User: My target is a DUF4376 domain-containing protein from Phenylobacterium deserti, and my binder is a nanobody, numbered sequentially. Where do they meet?

Target: MPQPFEAFRRRKLAEVNAAYAEYLAKGFPTAPFEGEPEPETLQCRHDTDRTNWISLQIACFATRDAGLEGELIPAPGIRCTSNRMYRITYGDALARLWVLFDQANAAQANFWRLKDAVRDCPTRQALNDIDLSEGWP

Starting binder: QVQLVESGGGLVQVGGSLRLSCVVSGSIFSTSVVGWYRQAPGKRREMVADIFNNGETAYAGSVKGRFTISRDNAKKTSYLQMNNVKPEDTGVYYCRLLNRNQYWGQGTQVTVSS

The two are predicted to dock like this:
């Protein structure tokens, strides 16, 4: 039968997983698009979302080598969590993807840090002291 | 608040060089993408160069090989070195700071004369 401490540790790990999922569910802010006053957010919750963004990033790098950064990305463009879609230039898309991945990677790093902290805790008191709200970008 | 101040614009002869500066007030500089954009009369504002927070760069095809963007995080300043300028480089050059939000400077005029 599992020790009470290990059951408590497993519960804390589940809370870390939930904190990460909750953080990602908020979306990642991206600056208002030119001519549009409304702020927007981009969805990057899991591997599928990230893969879709990486596909766009690959296209952006290809246009950079060809000198096509000023051309519009293919319709329908970038879809935001608002369901609004924006055809922006490849150059602008690349810059926004850098901002997105910088934030998404920082969130993932904090998630790993918290998981490791929980796994490495020697006592129930140390587990209780782990602040799940700390370190998110 | 975040403010961006461009400087270094002016008249430059065709084939000449000019260096633009963008000084940023605010702690977000080091975590932001810094860009230079330009707008010629009657045209849309268009990308010239971006420099990412890790130092990687991107250039419009029309300036690649002639312009160099750089940044100095300690001084919160970005530079655009414009070499071998052409008449089509004439316009107002804007500094852009991009993170979760977007900030623009007021612009600096560059005029290329023969």
């Amino acid at each position: 039968m599992p020790q009470p401490f290990e059951a408590f540790r497993r519960r804390k790990l589940a809370e870390v997983n939930a904190a990460y999922a909750e953080y990602l569910a908020k979306g990642f802010p991206t600056a208002p698009f030119e001519g549009e006053p409304e702020p927007e957010t981009l969805q990057c919750r899991h591997d599928t979302d990230r893969t879709n963004w990486i596909s766009l990033q690959i296209a952006c790098f290809a246009t950079r080598d060809a000198g096509l950064e000023g051309e519009l990305i293919p319709a329908p463009g970038i879809r935001c969590t608002s369901n609004r879609m924006y055809r922006i230039t490849y150059g602008d898309a690349l810059a926004r993807l850098w901002v997105l991945f910088d934030q998404a990677n920082a969130a993932q790093a904090n998630f790993w840090r918290l998981k490791d902290a929980v796994r490495d805790c020697p006592t129930r008191q140390a587990l209780n002291d782990i602040d799940l709200s700390e370190g998110w970008p | 608040q975040v403010q961006l101040v461009e400087s270094g614009g002016g008249l430059v002869q065709v084939g000449g060089s000019l260096r633009l500066s963008c000084v940023v007030s605010g702690s977000i500089f080091s975590t932001s993408v810094v860009g230079w954009y330009r707008q010629a009369p009657g045209k849309r504002r268009e990308m010239v160069a971006d420099i990412f927070n890790n130092g990687e760069t991107a250039y419009a095809g029309s300036v690649k090989g002639r312009f160099t963007i750089s940044r100095d995080n300690a001084k919160k300043t970005s530079y655009l070195q414009m070499n071998n300028v052409k008449p089509e480089d004439t316009g107002v050059y804007y500094c852009r700071l991009l993170n979760r939000n977007q900030y623009w400077g007021q612009g600096t005029q560059v005029t290329v004369s023969s």

Advisor: The site is mainly helical. Target L94, A95, W98 and V99 form a hydrophobic patch, with R64, D92 and D102 among the surrounding charges and a loop at P29 to P32. The binder approaches chiefly through its CDR2 and CDR3 loops. All structures and effects here are computed, not measured. Each mutant is built on, and compared with, the working design, meaning the best so far.

User: Would E56I in CDR2 with R100V in CDR3 be worth keeping?

Advisor: No, predicted binding declines. Binder E56 lies against target W98, while R100 reaches P29 and hydrogen-bonds to Q103 and the backbones of A31 and P137. Valine lacks arginine's reach and polar tip, which may matter, but the mutant has no reliable placement.

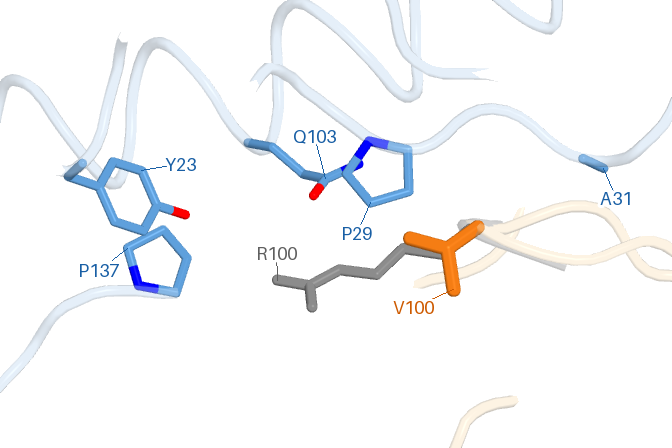
R100V overlaid on the earlier pose near target P29, Q103 and P137, with the old side chain gray, the new orange and the target blue. Only one of the repeated predictions is pictured each time, with dashes for its possible hydrogen bonds; the text counts only contacts that most of the models share.

User: Could N99D and R100P in CDR3 cost the binder some grip?

Advisor: Yes, the predicted grip loosens, and the binding position is uncertain. Binder N99 only grazes the target. Proline has neither arginine's polar tip nor a backbone NH, so it may disrupt the bonding to the target loop.

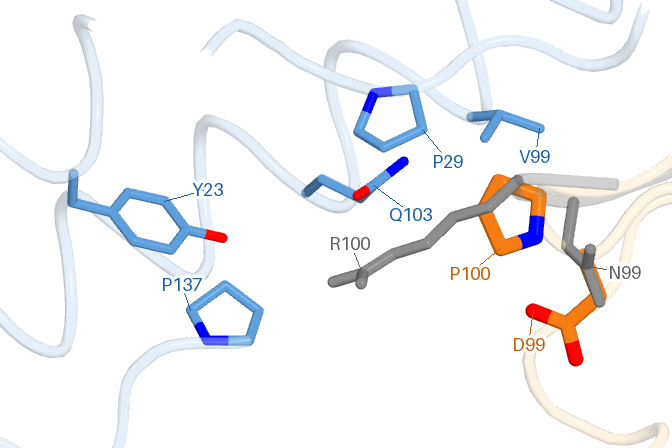
R100P and N99D overlaid on the earlier pose near target P29, V99 and Q103.

User: Before I order R100K with N101D, also in CDR3, do they hurt binding?

Advisor: No, they are predicted to help, and both enter the working design. Lysine keeps the contacts with target P29 and Q103 and the backbone bond to A31, so arginine's other hydrogen bonds appear dispensable. Position 101 still just brushes target A31. Binder V33 and N53 now engage target W98 as E56 leaves it, possibly reflecting better seating.

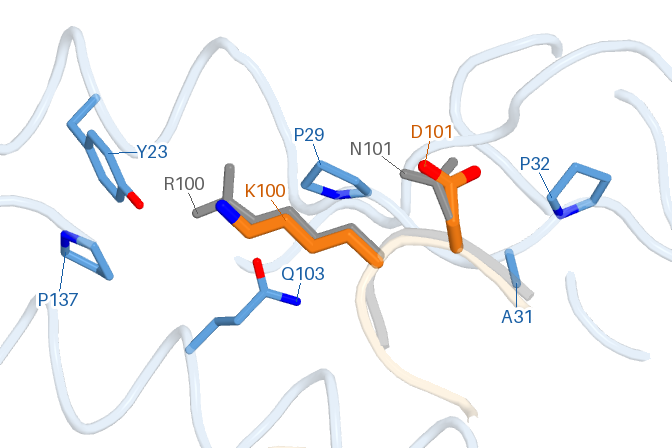
R100K and N101D near target P29, A31 and Q103.

User: Do L98R and Q102E in CDR3 make the binder stick better?

Advisor: No, predicted binding is far worse, with no dependable complex. Binder L98 nestles against target A95, R96 and V99, and Q102 hydrogen-bonds to the P32 backbone. Arginine would bring positive charge into a largely nonpolar spot beside target R96, a plausible penalty.

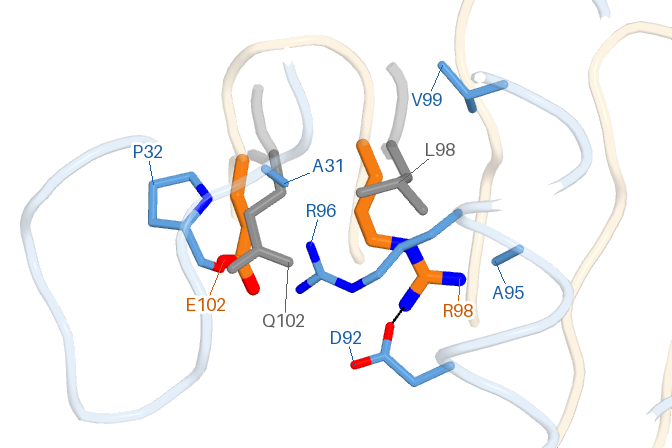
L98R and Q102E near target P32, A95, R96 and V99.

User: Does T31R in CDR1, with E56Y and A58D in CDR2, strengthen, weaken or preserve binding?

Advisor: It strengthens binding, by this estimate, and all three carry forward. Position 56 trades a salt bridge with target R64 for aromatic packing against F61, R64 and L94. Binder R31 edges toward target D102, where threonine had no steady contact. These gains may outweigh position 58 leaving target R64 and putting a negative charge near E69.

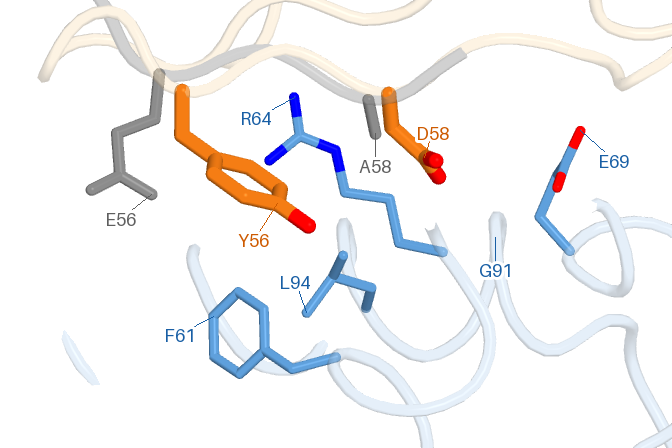
E56Y and A58D near target F61, R64, E69 and L94.

User: Would F52I and N54L in CDR2 be worth adopting?

Advisor: No, predicted binding falls sharply. Binder F52 spans target L94, A95 and W98, whereas isoleucine reaches only W98. Leucine at 54 scarcely meets that tryptophan, and binder V33 and N53 lose it, although Y56 gains it. The patch seems to need shape as well as hydrophobicity.

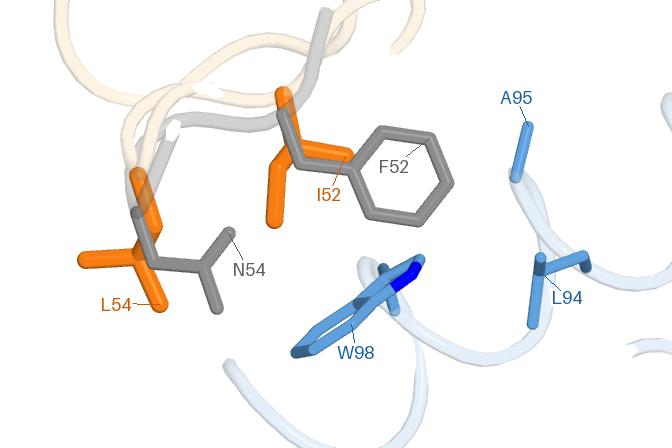
F52I and N54L near target L94, A95 and W98.

User: Could N53Y and D58L in CDR2, with L98I in CDR3, loosen the grip?

Advisor: Yes, greatly in the prediction, leaving no credible arrangement. Tyrosine may not reproduce binder N53's hydrogen bond to target W98, and isoleucine's earlier branching may fit poorly against A95 and V99. Removing D58's charge near target E69 does not rescue the combination.

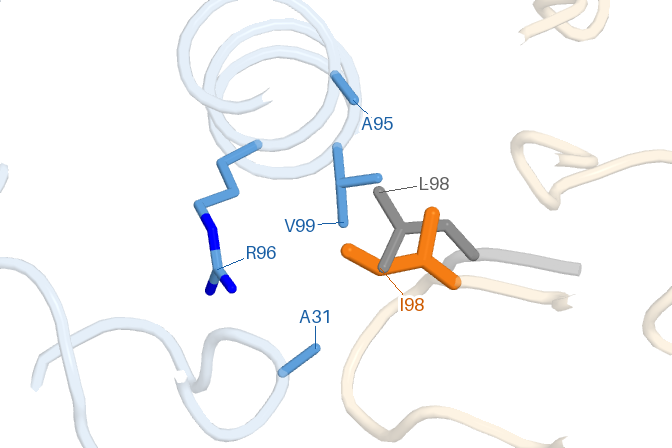
L98I near target A95, R96 and V99.

User: Before I order Y56E, D58S and K100Y, across CDR2 and CDR3, do they hurt?

Advisor: Yes, predicted binding suffers. E56 and S58 both engage target R64, but the ring against F61 and L94 is gone. Binder Y100 touches target P29 without lysine's Q103 contact or A31 backbone bond. Binder A60 and G61 also lose backbone bonds to target E69, so the cost may be spread out.

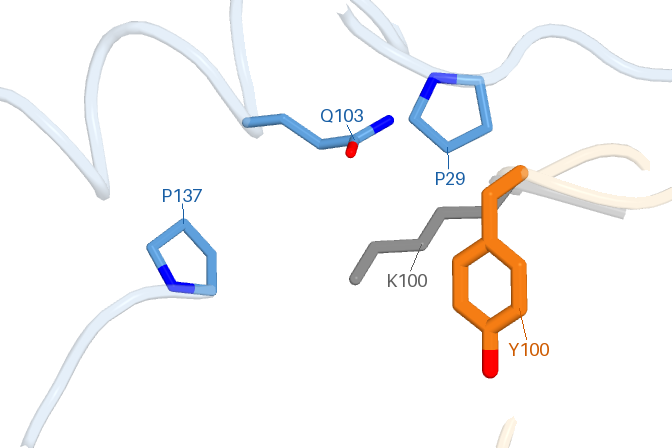
K100Y near target P29, Q103 and P137.

User: Do F52Y and D58N in CDR2 improve binding?

Advisor: No, predicted binding is much worse, and the placement is unresolved. Asparagine removes the charge near target E69, but tyrosine adds a hydroxyl to the ring lying against L94, A95 and W98. That nonpolar surface may have no room or partner for it.

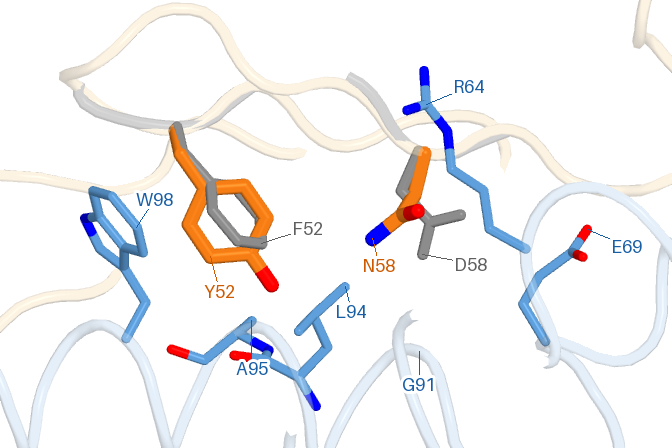
F52Y and D58N overlaid on the earlier pose near target E69, L94, A95 and W98.

User: What is your estimate for R96Y with L98F in CDR3?

Advisor: A large predicted weakening, with no trustworthy complex. Tyrosine cannot replace binder R96's salt bridge to target D92, and phenylalanine may crowd the space leucine fills beside target A95 and V99. Either could be responsible.

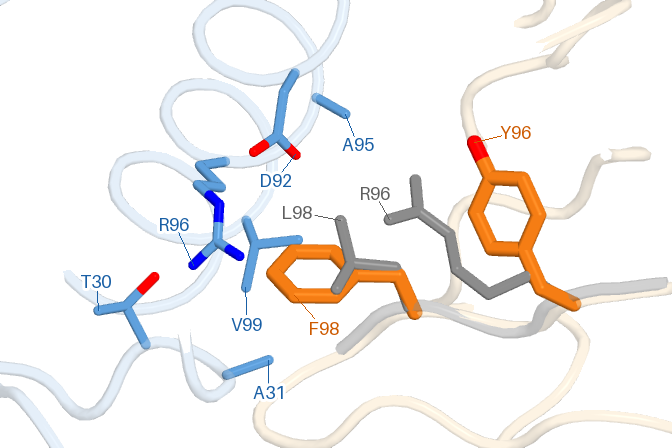
L98F and R96Y overlaid on the earlier pose near target D92, A95 and V99.

User: Would D50T, T57Q and Y59N in CDR2 be worth keeping?

Advisor: No, predicted binding drops steeply, and no clear placement emerges. Binder D50 skims target G91 and A95, Y59 skims E69, and T57 bonds to R64 through its backbone. These contacts explain little; the changes might disturb the loop's shape.

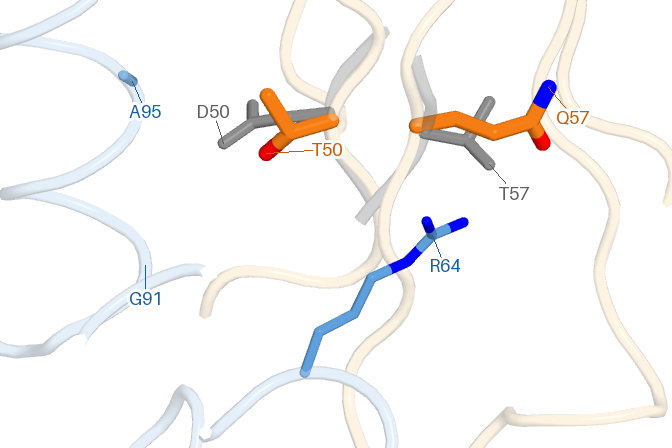
D50T and T57Q overlaid on the earlier pose near target R64, G91 and A95.

User: Could S32A in CDR1 and Y59D in CDR2 cost some grip?

Advisor: No, the predicted grip tightens, and both join the working design. Position 32 has no steady contact either way, and 59 still only grazes target E69. Binder D58 gains target L94 while A60 loses its bond to E69. The contacts offer no clear explanation.

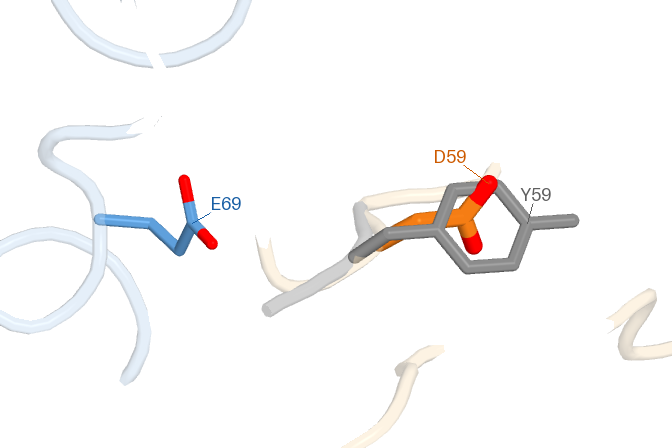
Y59D near target E69.

User: Before I order D59E in CDR2 with N99Y in CDR3, do they hurt?

Advisor: No, they are predicted to help, and both are kept. Where asparagine just brushed target V99, tyrosine rests against V99 and D102 and hydrogen-bonds to D102. Binder K100 also regains target Q103, while E59 only skims R64 and E69. Tyrosine looks the likelier contributor, offering a ring for the valine and a hydroxyl for the acid.

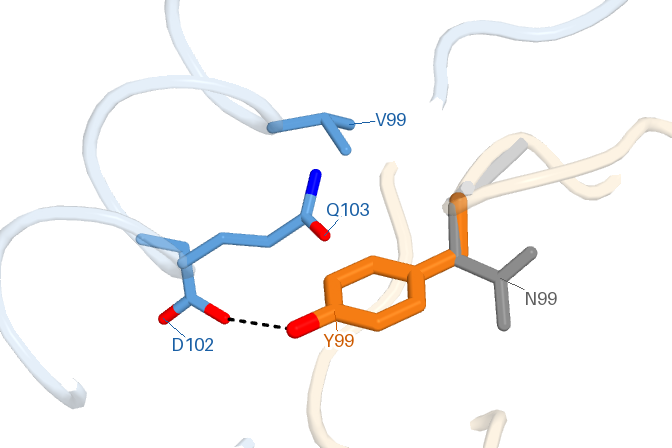
N99Y near target V99, D102 and Q103.

User: Do Y56E and E59Y in CDR2 make it stick better?

Advisor: No, predicted binding stays roughly level, so the working design stands. Position 56 swaps target F61 for W98, 59 stays peripheral, and binder A60 recovers its backbone bond to target E69. Tyrosine at 56 thus appears replaceable in this combination.

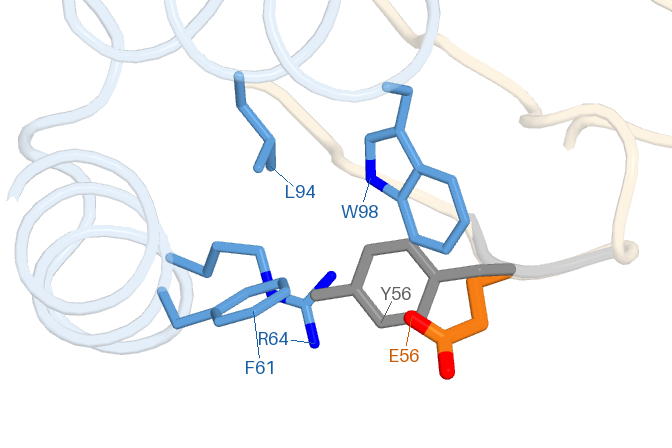
Y56E near target F61, R64 and W98.

User: Does N54L in CDR2 with L98V in CDR3 strengthen, weaken or preserve binding?

Advisor: It weakens binding greatly, by this estimate, with no convincing placement. Valine may be too short to cover target A95, R96 and V99 as leucine does. Binder N54's fit against target W98 may suffer too.

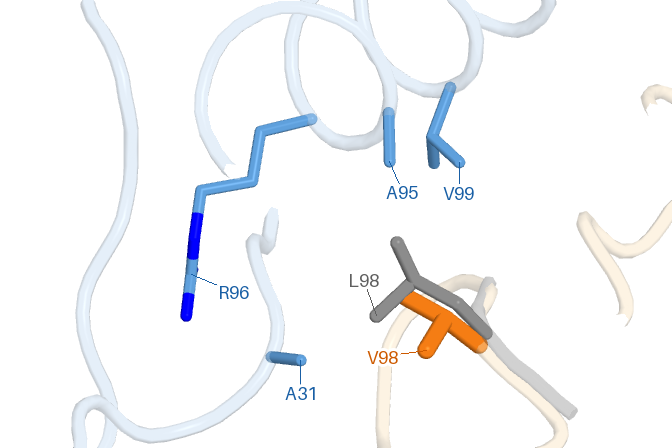
L98V near target A95, R96 and V99.

User: Would N54Q in CDR2 and Y99D in CDR3 be worth adopting?

Advisor: No, predicted binding declines steeply. Glutamine still meets target W98, but aspartate hardly reaches V99, loses the bond to D102 and may repel that acid. Binder M47 also loses target E69, and K100 loses P29.

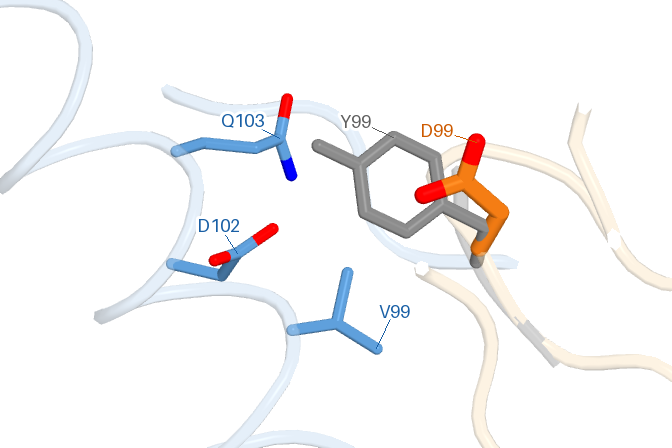
Y99D near target V99, D102 and Q103.

User: Could R31T in CDR1 and Y99N in CDR3 loosen the grip?

Advisor: Yes, the predicted loss is large. In the working design, binder R31 forms a salt bridge with target D102, and Y99 hydrogen-bonds to it. Reverting both removes those links, and the binder lands differently, with T31 lacking steady contact and N99 grazing target A14. This suggests D102 helps anchor the orientation.

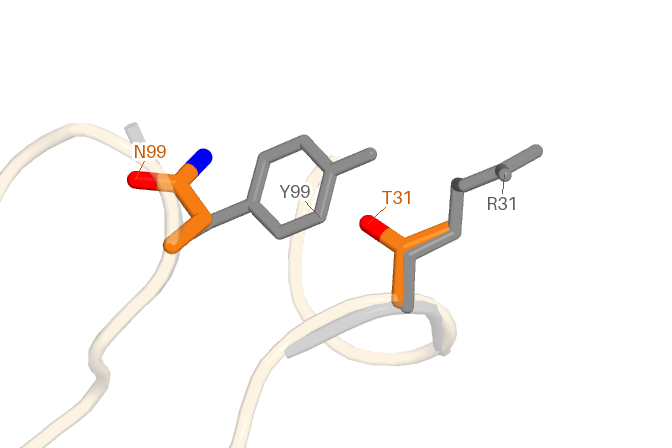
Y99N and R31T, with the old binder overlaid on the new pose and no target residue close enough to draw.

User: Which design is best overall?

Advisor: The one carrying T31R, S32A, E56Y, A58D, Y59E, N99Y, R100K and N101D. Its predicted binding is far better than the start's, with a confidently modelled interface.

Final binder: QVQLVESGGGLVQVGGSLRLSCVVSGSIFSRAVVGWYRQAPGKRREMVADIFNNGYTDEAGSVKGRFTISRDNAKKTSYLQMNNVKPEDTGVYYCRLLYKDQYWGQGTQVTVSS

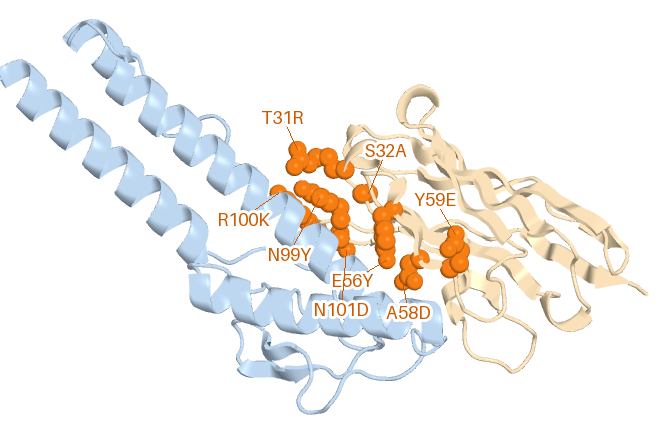
The final complex, with the target pale blue, the binder pale orange and side chains differing from the start as orange spheres.

User: What does this target want from a binder?

Advisor: The predictions favor a closely fitted hydrophobic center: binder F52 across target L94, A95 and W98, and binder L98 against target A95, R96 and V99. Small residues, binder V33, N53 and N54, surround target W98.

Around that center, they favor complements to the target's acids: binder R96 for D92, and R31, N53 and Y99 for D102. At binder 100, a long, positive side chain accompanies contact with target P29 and Q103 and the backbone bond to A31. Positions 56 and 59 look more tolerant.

They disfavor reshaping binder 52, 54 or 98, even conservatively, putting an acid at 99, or stripping the partners of target D102. Because every mutant combines changes, each single-position preference remains an inference.